Q: One arginine, on a loop of the target, draws contacts from three light-chain residues of an antibody Fv. The target is a nucleotide modification associated domain-containing protein from Halobacteria: MDDGVTELEQRSRIYQDETIARIRVLEVPSSETYPRGVKYAFHYGVRGAPNPIIRFDNHHGPDELHLETETFELNRPALTTLRNAWIAALPAAKRSDWR

The starting Fv is: VH: QVQLVQSGAEVKKPGASVKVSCKAFGYTFTDYKIHWVRQAPGQGLEWVGWINPKSGTTKYAQKFQGRVTMTRDTSISTAYMELSRLRSDDTAVYYCARLNLSDGQPRLDVWGQGTMVTVSS VL: DIQMTQSPSSVSASVGDRVTIACRASQDDENLLNWYQQRPGKAPQLLIYANDKLQSGVPSRFSGSGSGTDFTLTINSLQPEDFATYYCQQYVDYPYTFGGGTKLEIK

A model of the two together, with the target as the first chain:
């Protein structure tokens, strides 16, 4: 079944310290939840942990920044801005893996 | 020549313990986690857990928590898995395998030959 | 736990055939799916990792594909040495579960 969802980017790296960094960008049908037709997540955290170290997503519609247990709503950021902010927030040794 | 060589087959009675060894050759032992995977006769593969040889840190599947202990001796490049309070359904071949994570894409790229552990009265 | 369902559980095929083996994860696998081959009496061997990356030394007749929850191992031009059981494995969350296996029998 073609549900109108296209995977634009899916990249994951697991690190020796048991962390995972992940980018997922989907093209989805435009809707009230996804008015720009894009669903994304930029994630960094400990594998198996309930909360990320840092994550940017619009899973529930609003553009959100998750810092551990805290959530902040963002004002319509460009995806390139989110990617660069997310890369900058990674530990220094891991940043070049994503540039 | 990268390889993992395991200790020989064991026959145990219920309630006993078994300790399987896995010696690494041809690579830097402390750079790669060692996973343990078992296979009951005629059955599929079951993940038991892993050990990080550098730190000694471990992670076990919940069903083995409390009965399995993974250790290592870095001076002889050897990982160990000890399973206690053995039951007949612990009868299986136990494999060690090296986790390759060099490019961030996890895979068990080198496996030991397996150690048959038989638990019978 | 992420459940990995393989199908078929067994298949018989002739040398030269194209064989497809399916693996379905109970949740999105994030492209961290591996395929292993186990010949009778031997330890498993890595074939494919990260969904579609071929391990060094593995013949090019093997390929992996799929995304999300549905993944496929394909063997083009089946050879006698491909008689084995094939396992998928997810590496997304603990425990790192394997599929139940697909036994390939060559006529």
């Amino acid at each position: 079944m073609d549900d109108g969802v296209t995977e634009l980017e899916q990249r994951s790296r697991i690190y020796q310290d048991e962390t995972i960094a992940r980018i997922r960008v989907l093209e989805v049908p435009s809707s009230e939840t996804y008015p720009r037709g894009v669903k994304y997540a930029f994630h960094y955290g400990v594998r198996g942990a309930p909360n990320p170290i840092i994550r940017f997503d619009n899973h529930h519609g609003p553009d959100e920044l998750h810092l551990e247990t805290e959530t902040f709503e963002l004002n319509r950021p460009a995806l390139t801005t989110l990617r660069n902010a997310w890369i900058a927030a990674l530990p220094a040794a891991k940043r070049s893996d994503w540039r | 020549q990268v390889q993992l060589v395991q200790s020989g087959a064991e026959v145990k009675k219920p309630g006993a313990s078994v300790k399987v060894s896995c010696k690494a050759f041809g690579y830097t032992f402390t750079d790669y986690k060692i996973h343990w995977v078992r296979q009951a006769p005629g059955q599929g593969l079951e993940w038991v857990g892993w050990i990080n040889p550098k730190s000694g840190t471990t992670k076990y599947a919940q069903k083995f928590q409390g009965r399995v202990t993974m250790t290592r001796d870095t001076s002889i490049s050897t990982a160990y898995m000890e399973l206690s309070r053995l039951r007949s359904d612990d009868t299986a071949v136990y494999y060690c395998a090296r986790l390759n994570l060099s490019d961030g894409q996890p895979r068990l790229d080198v496996w030991g030959q397996g150690t048959m552990v038989t638990v019978s009265s | 736990d992420i459940q990995m369902t393989q199908s078929p559980s067994s298949v018989s095929a002739s040398v030269g055939d194209r064989v497809t083996i399916a693996c379905r994860a109970s949740q999105d696998d994030e492209n961290l799916l591996n395929w292993y081959q186990q010949r009778p009496g031997k330890a498993p061997q890595l074939l494919i990792y990260a969904n579609d990356k071929l391990q060094s030394g593995v013949p090019s007749r093997f390929s992996g594909s799929g995304s999300g929850t549905d993944f496929t191992l394909t063997i083009n031009s089946l050879q006698p040495e491909d008689f084995a059981t094939y396992y998928c494995q997810q590496y997304v969350d603990y425990p790192y579960t394997f599929g139940g296996g697909t036994k390939l029998e060559i006529k």

How do they meet?

A: With each chain numbered sequentially, that residue is target Arg47. The light chain also reaches target Arg22 and Arg24, while heavy-chain CDR3 runs along the target strand around Ile14. All structures and outcomes here are computed predictions, untested by experiment.

Q: Heavy-chain Leu101 rests against target Ile14, Tyr15 and Gln16, and heavy-chain Asp103's backbone hydrogen-bonds to target Arg13. What does p.Leu101Phe/p.Asp103Trp do to binding?

A: It greatly weakens predicted binding, and no reliable bound arrangement emerges. The larger rings may crowd the strand, though neither swap can be blamed alone.

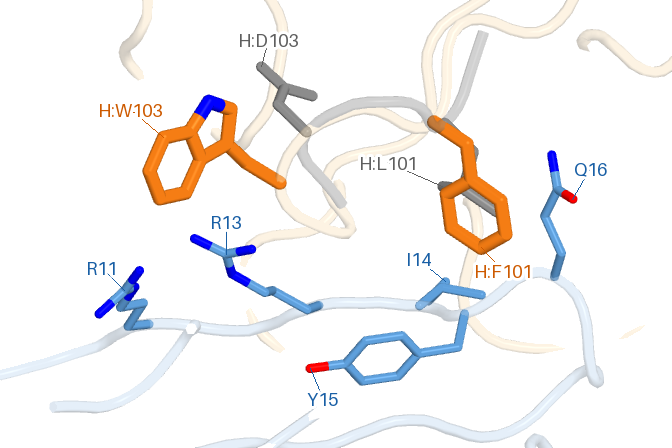
Heavy-chain p.Leu101Phe/p.Asp103Trp, old side chains gray and new orange, with target Arg13 through Gln16 in blue. Only one of the repeated predictions is pictured each time, with dashes for its possible hydrogen bonds; the discussion ignores those that don't recur across predictions.

Q: Heavy-chain Leu99 has no lasting target contact, and light-chain Asp93 grazes target Arg47 and Gly48. Should p.Leu99Glu/p.Asp93Asn keep, gain or lose binding?

A: It is likely to gain, and becomes the running best. Neither new residue holds the target steadily, so contacts don't explain why.

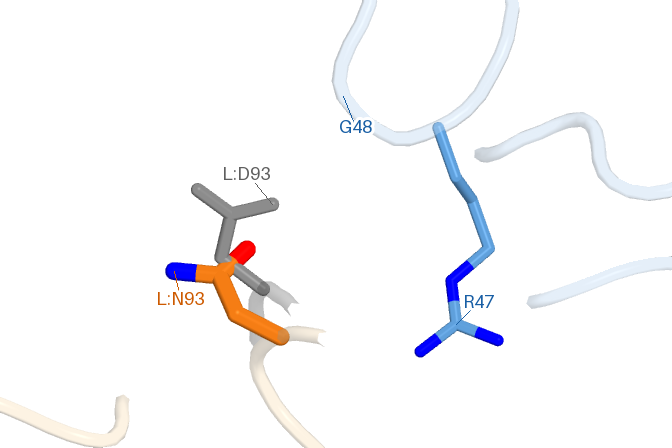
Light-chain p.Asp93Asn with target Arg47 and Gly48.

Q: Light-chain Tyr94 lies against target Glu18 and Arg47, hydrogen-bonding to both. Is p.Tyr94Glu harmful or helpful?

A: Harmful, the prediction says. Glutamate holds neither partner, and heavy-chain contacts with target Gln16 and Glu18 lapse. Losing the ring and bringing negative charge near Glu18 probably both matter.

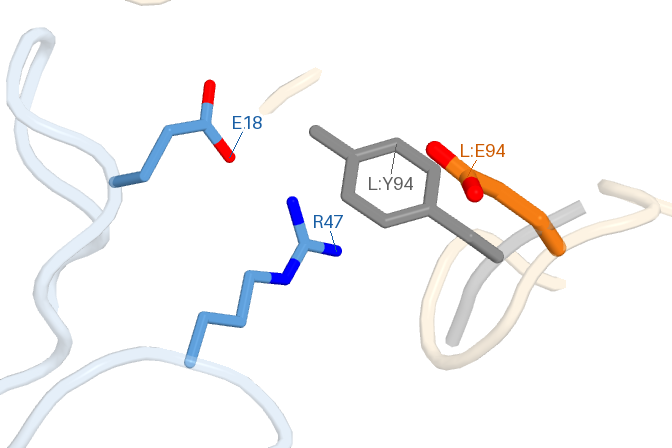
Light-chain p.Tyr94Glu with target Glu18 and Arg47.

Q: Heavy-chain Gly104 hydrogen-bonds to target Ile14, backbone to backbone. Rate p.Gly104Pro as a modification.

A: Very harmful, most likely, with no dependable placement on the target. Proline lacks an amide hydrogen and restricts the backbone, either of which could spoil this pairing.

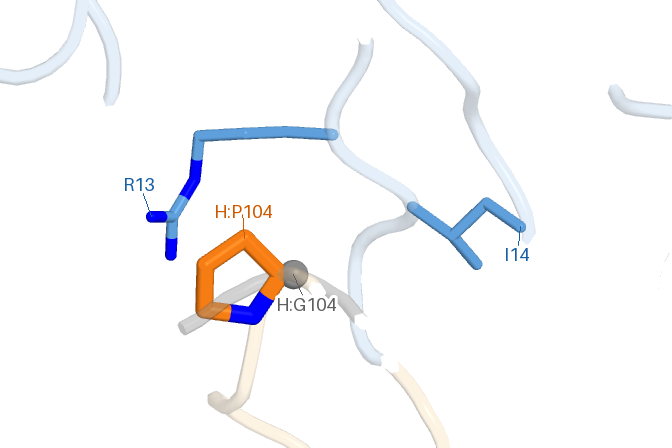
Heavy-chain p.Gly104Pro laid onto the earlier design's pose, with target Arg13 and Ile14.

Q: Light-chain Tyr91 touches target Ile14, and its backbone bonds to target Arg47. Rate p.Tyr91Val: helps, hurts, or neutral?

A: It helps predicted binding and joins the running best. Valine keeps the backbone bond but leaves Ile14, while heavy-chain Lys33 gains a hydrogen bond to target Gln16. A smaller side chain may let neighboring loops settle.

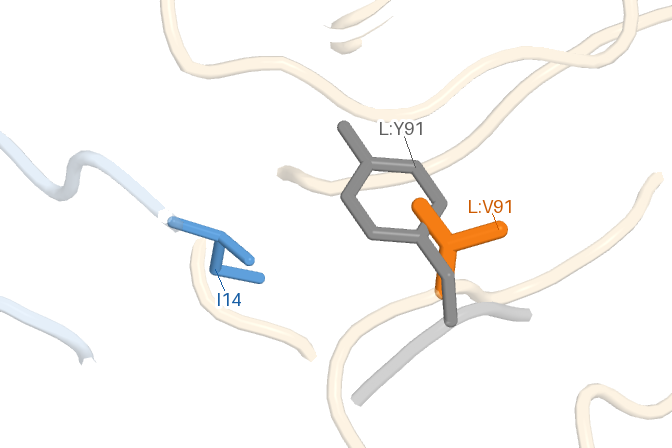
Light-chain p.Tyr91Val with target Ile14.

Q: Light-chain Leu32 brushes target Ile14, and light-chain Val92's backbone bonds to target Arg47. What does p.Leu32Ile/p.Val92Gly do?

A: Nothing notable; modelled binding holds steady, and neither swap is kept. Isoleucine skims target Ser12 and Ile14, and heavy-chain Lys33 loses its new bond. Glycine preserves the Arg47 bond, plausibly because that needs only backbone.

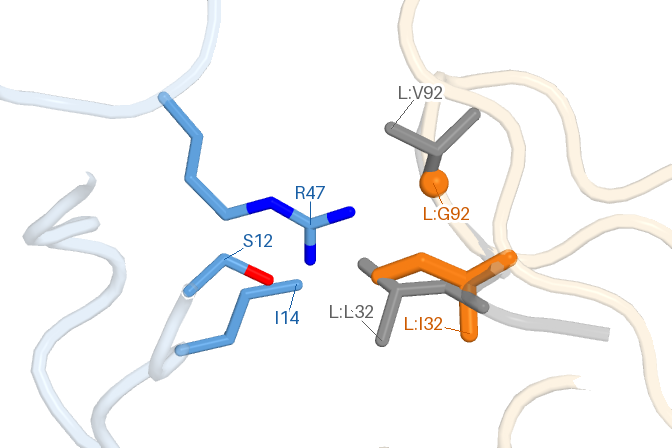
Light-chain p.Leu32Ile/p.Val92Gly with target Ser12, Ile14 and Arg47.

Q: Back at heavy-chain Gly104, paired with target Ile14, is p.Gly104Leu expected to keep, gain or lose binding?

A: It is likely to lose heavily. The pairing survives, and leucine meets target Arg13, Tyr15 and Asp97, but heavy-chain hydrogen bonds to target Ser12 and Gln16 disappear. Accommodating a side chain may displace the loop.

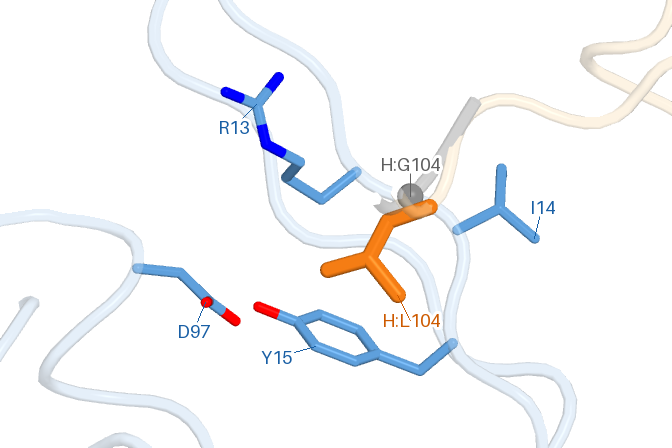
Heavy-chain p.Gly104Leu with target Arg13, Ile14, Tyr15 and Asp97.

Q: Light-chain Glu30 hydrogen-bonds to target Ser12 and lies against target Arg22, forming a salt bridge. Is p.Glu30Trp harmful or helpful?

A: Helpful, by prediction, and it enters the running best. Tryptophan covers target Ile20, Arg22 and His43, while its backbone bonds to target Gln10 and Ser12. Light-chain Asp28 now bridges to Arg22, and light-chain Asn31 and Leu32 gain packing. A broad ring on this strand surface seems to outweigh the loss of heavy-chain hydrogen bonds to target Gln16.

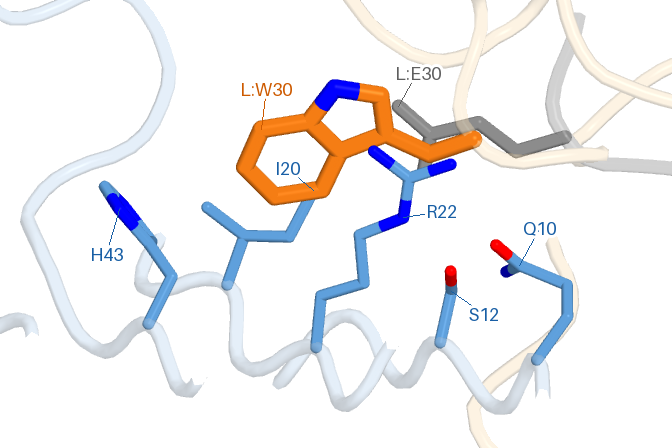
Light-chain p.Glu30Trp with target Gln10, Ser12, Ile20, Arg22 and His43.

Q: Heavy-chain Gly104 still pairs with target Ile14. How does p.Gly104Val rate?

A: Severely harmful, most likely. Valine keeps the pairing and touches target Arg13, but heavy-chain Leu101 leaves Ile14 and heavy-chain Asp103 loses its Arg13 bond. Taken with proline and leucine, this suggests a need for glycine's smallness or flexibility.

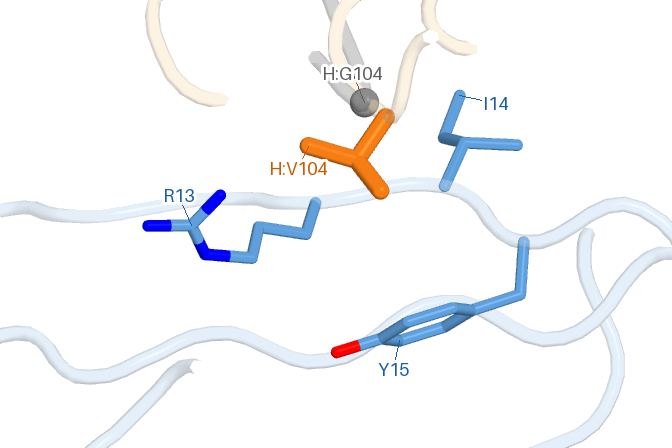
Heavy-chain p.Gly104Val with target Arg13, Ile14 and Tyr15.

Q: Light-chain Leu32 now nestles against target Ser12 and Ile14. Does p.Leu32Ser help, hurt, or do neither?

A: It hurts predicted binding. Serine makes no stable contact, and light-chain Trp30 loses its bond to target Gln10. Leucine's nonpolar bulk probably braces this loop.

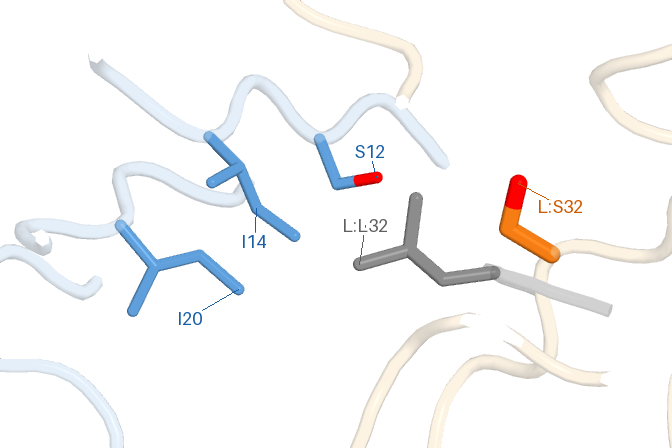
Light-chain p.Leu32Ser with target Ser12, Ile14 and Ile20.

Q: Heavy-chain Asp103 bonds through its backbone to target Arg13. What does p.Asp103Asn do to binding?

A: Predicted binding stays about level, and the running best stands. That bond persists, though heavy-chain Gln105 loses one to target Ser12. The negative charge appears dispensable.

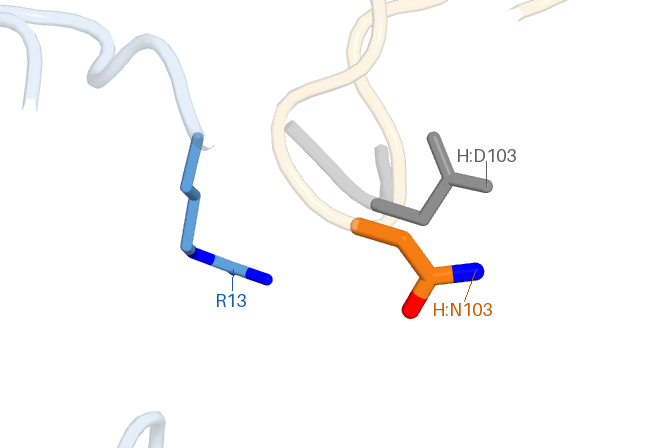
Heavy-chain p.Asp103Asn with target Arg13.

Q: Light-chain Asn31 leans on target Gln10. Should the p.Asn31Val variant keep, gain or lose binding?

A: It is likely to lose. Valine disengages, and light-chain Asp28 loses its bridge to target Arg22. Light-chain Trp30 trades its backbone bonds for packing against target Ile23 and Arg24, suggesting that asparagine keeps the loop aligned.

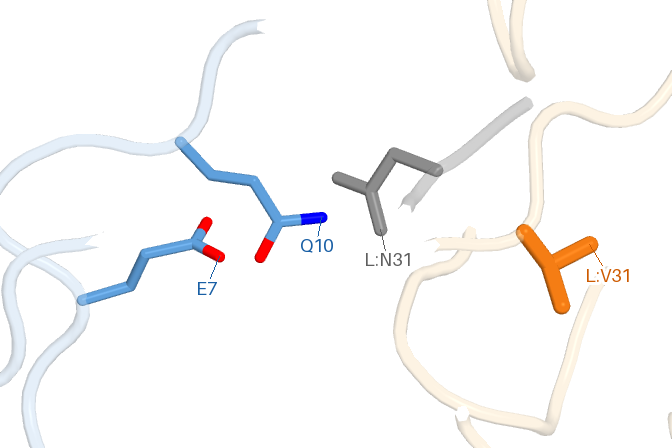
Light-chain p.Asn31Val with target Glu7 and Gln10.

Q: Returning to light-chain Leu32, against target Ser12 and Ile14, is p.Leu32Arg harmful or helpful?

A: Harmful, as modelled. Arginine hydrogen-bonds to Ser12, but as with serine, the packing goes, along with light-chain Trp30's bond to target Gln10. Light-chain Asp28 also loses its bridges to target Arg22 and Arg24; positive charge may suit this neighborhood poorly.

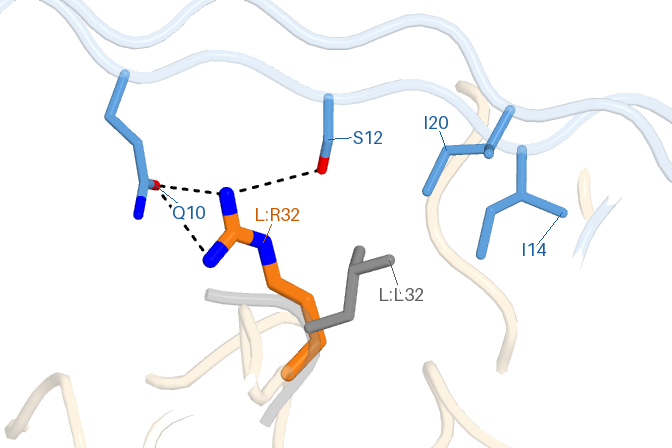
Light-chain p.Leu32Arg with target Gln10, Ser12, Ile14 and Ile20.

Q: Heavy-chain Asp103 bonds to target Arg13, and light-chain Asn31 touches target Gln10. Rate p.Asp103Tyr/p.Asn31Val.

A: Harmful, most likely. Tyrosine retains the backbone bond, while valine again loses contact. The light-chain losses match those of p.Asn31Val alone, so that swap probably suffices to explain the decline.

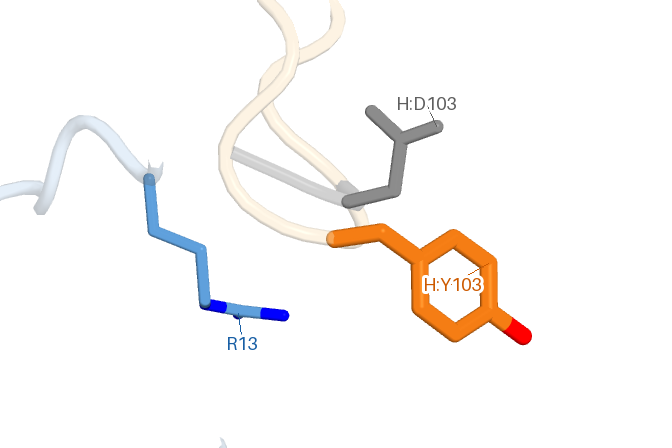
Heavy-chain p.Asp103Tyr with target Arg13.

Q: With light-chain Asn31 against target Gln10, and light-chain Val92's backbone bonded to target Arg47, rate p.Asn31His/p.Val92Asp: helps, hurts, or neutral?

A: It is expected to hurt. Aspartate keeps the backbone bond and bridges to target Arg22, but light-chain Asp28 loses its salt bridges. Histidine leaves Gln10, and light-chain Trp30's bond there breaks. The new bridge seemingly cannot offset a disturbed loop, though neither swap is isolated.

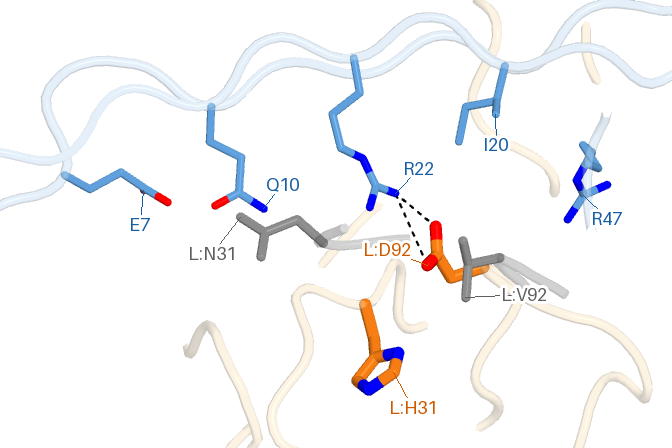
Light-chain p.Asn31His/p.Val92Asp with target Gln10, Arg22 and Arg47.

Q: Target Arg47 bonds to light-chain Val92's backbone and to light-chain Tyr96, which also presses against it. What does p.Val92Ile/p.Tyr96Lys do?

A: It weakens predicted binding. Isoleucine makes only glancing contacts, without the backbone bond, and lysine finds no steady partner. Replacing a ring with positive charge beside arginine is a plausible cause, but either swap could contribute.

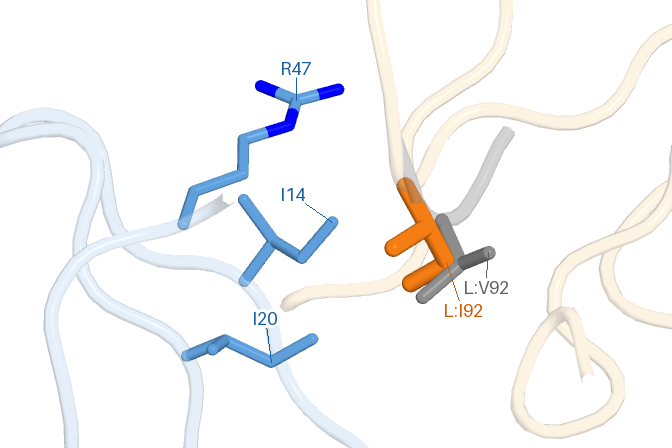
Light-chain p.Val92Ile with target Ile14, Ile20 and Arg47.

Q: Which design is best overall?

A: The one carrying heavy-chain p.Leu99Glu and light-chain p.Glu30Trp/p.Tyr91Val/p.Asp93Asn. It is predicted to be far better than the start, with a confidently modelled interface. Its sequence is: VH: QVQLVQSGAEVKKPGASVKVSCKAFGYTFTDYKIHWVRQAPGQGLEWVGWINPKSGTTKYAQKFQGRVTMTRDTSISTAYMELSRLRSDDTAVYYCARENLSDGQPRLDVWGQGTMVTVSS VL: DIQMTQSPSSVSASVGDRVTIACRASQDDWNLLNWYQQRPGKAPQLLIYANDKLQSGVPSRFSGSGSGTDFTLTINSLQPEDFATYYCQQVVNYPYTFGGGTKLEIK

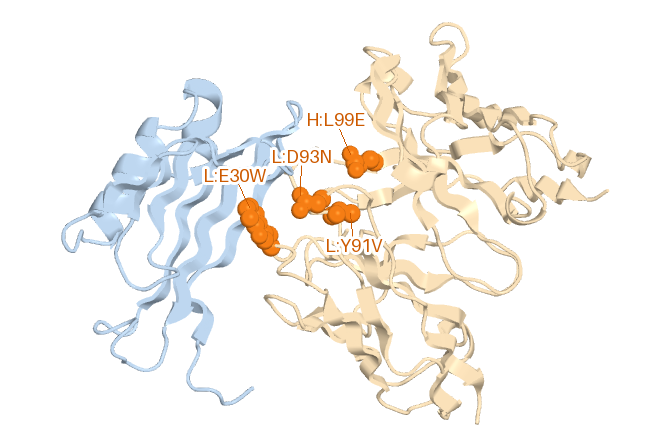
The whole final complex, target pale blue and binder pale orange, with side chains that differ from the start as orange spheres.

Q: What does this target want from a binder?

A: The predictions favor close backbone pairing at target Ile14, with glycine at heavy-chain 104 and nonpolar heavy-chain Leu101 and Pro106 alongside. In the light chain, they favor a broad aromatic at 30 over target Ile20, Arg22 and His43, supported by an acid at 28, asparagine at 31 and a leucine-like side chain at 32. Target Arg47 is best held by light-chain tyrosines 94 and 96 and the backbone of 91 and 92, with valine preferred to tyrosine at 91. Heavy-chain Glu99 and light-chain Asn93 are favored as a pair, for no evident contact reason.

The predictions argue against bulk or proline at heavy-chain 104, charged replacements for light-chain Tyr94 and probably Tyr96, and swaps that add a contact while loosening the loop around light-chain Trp30.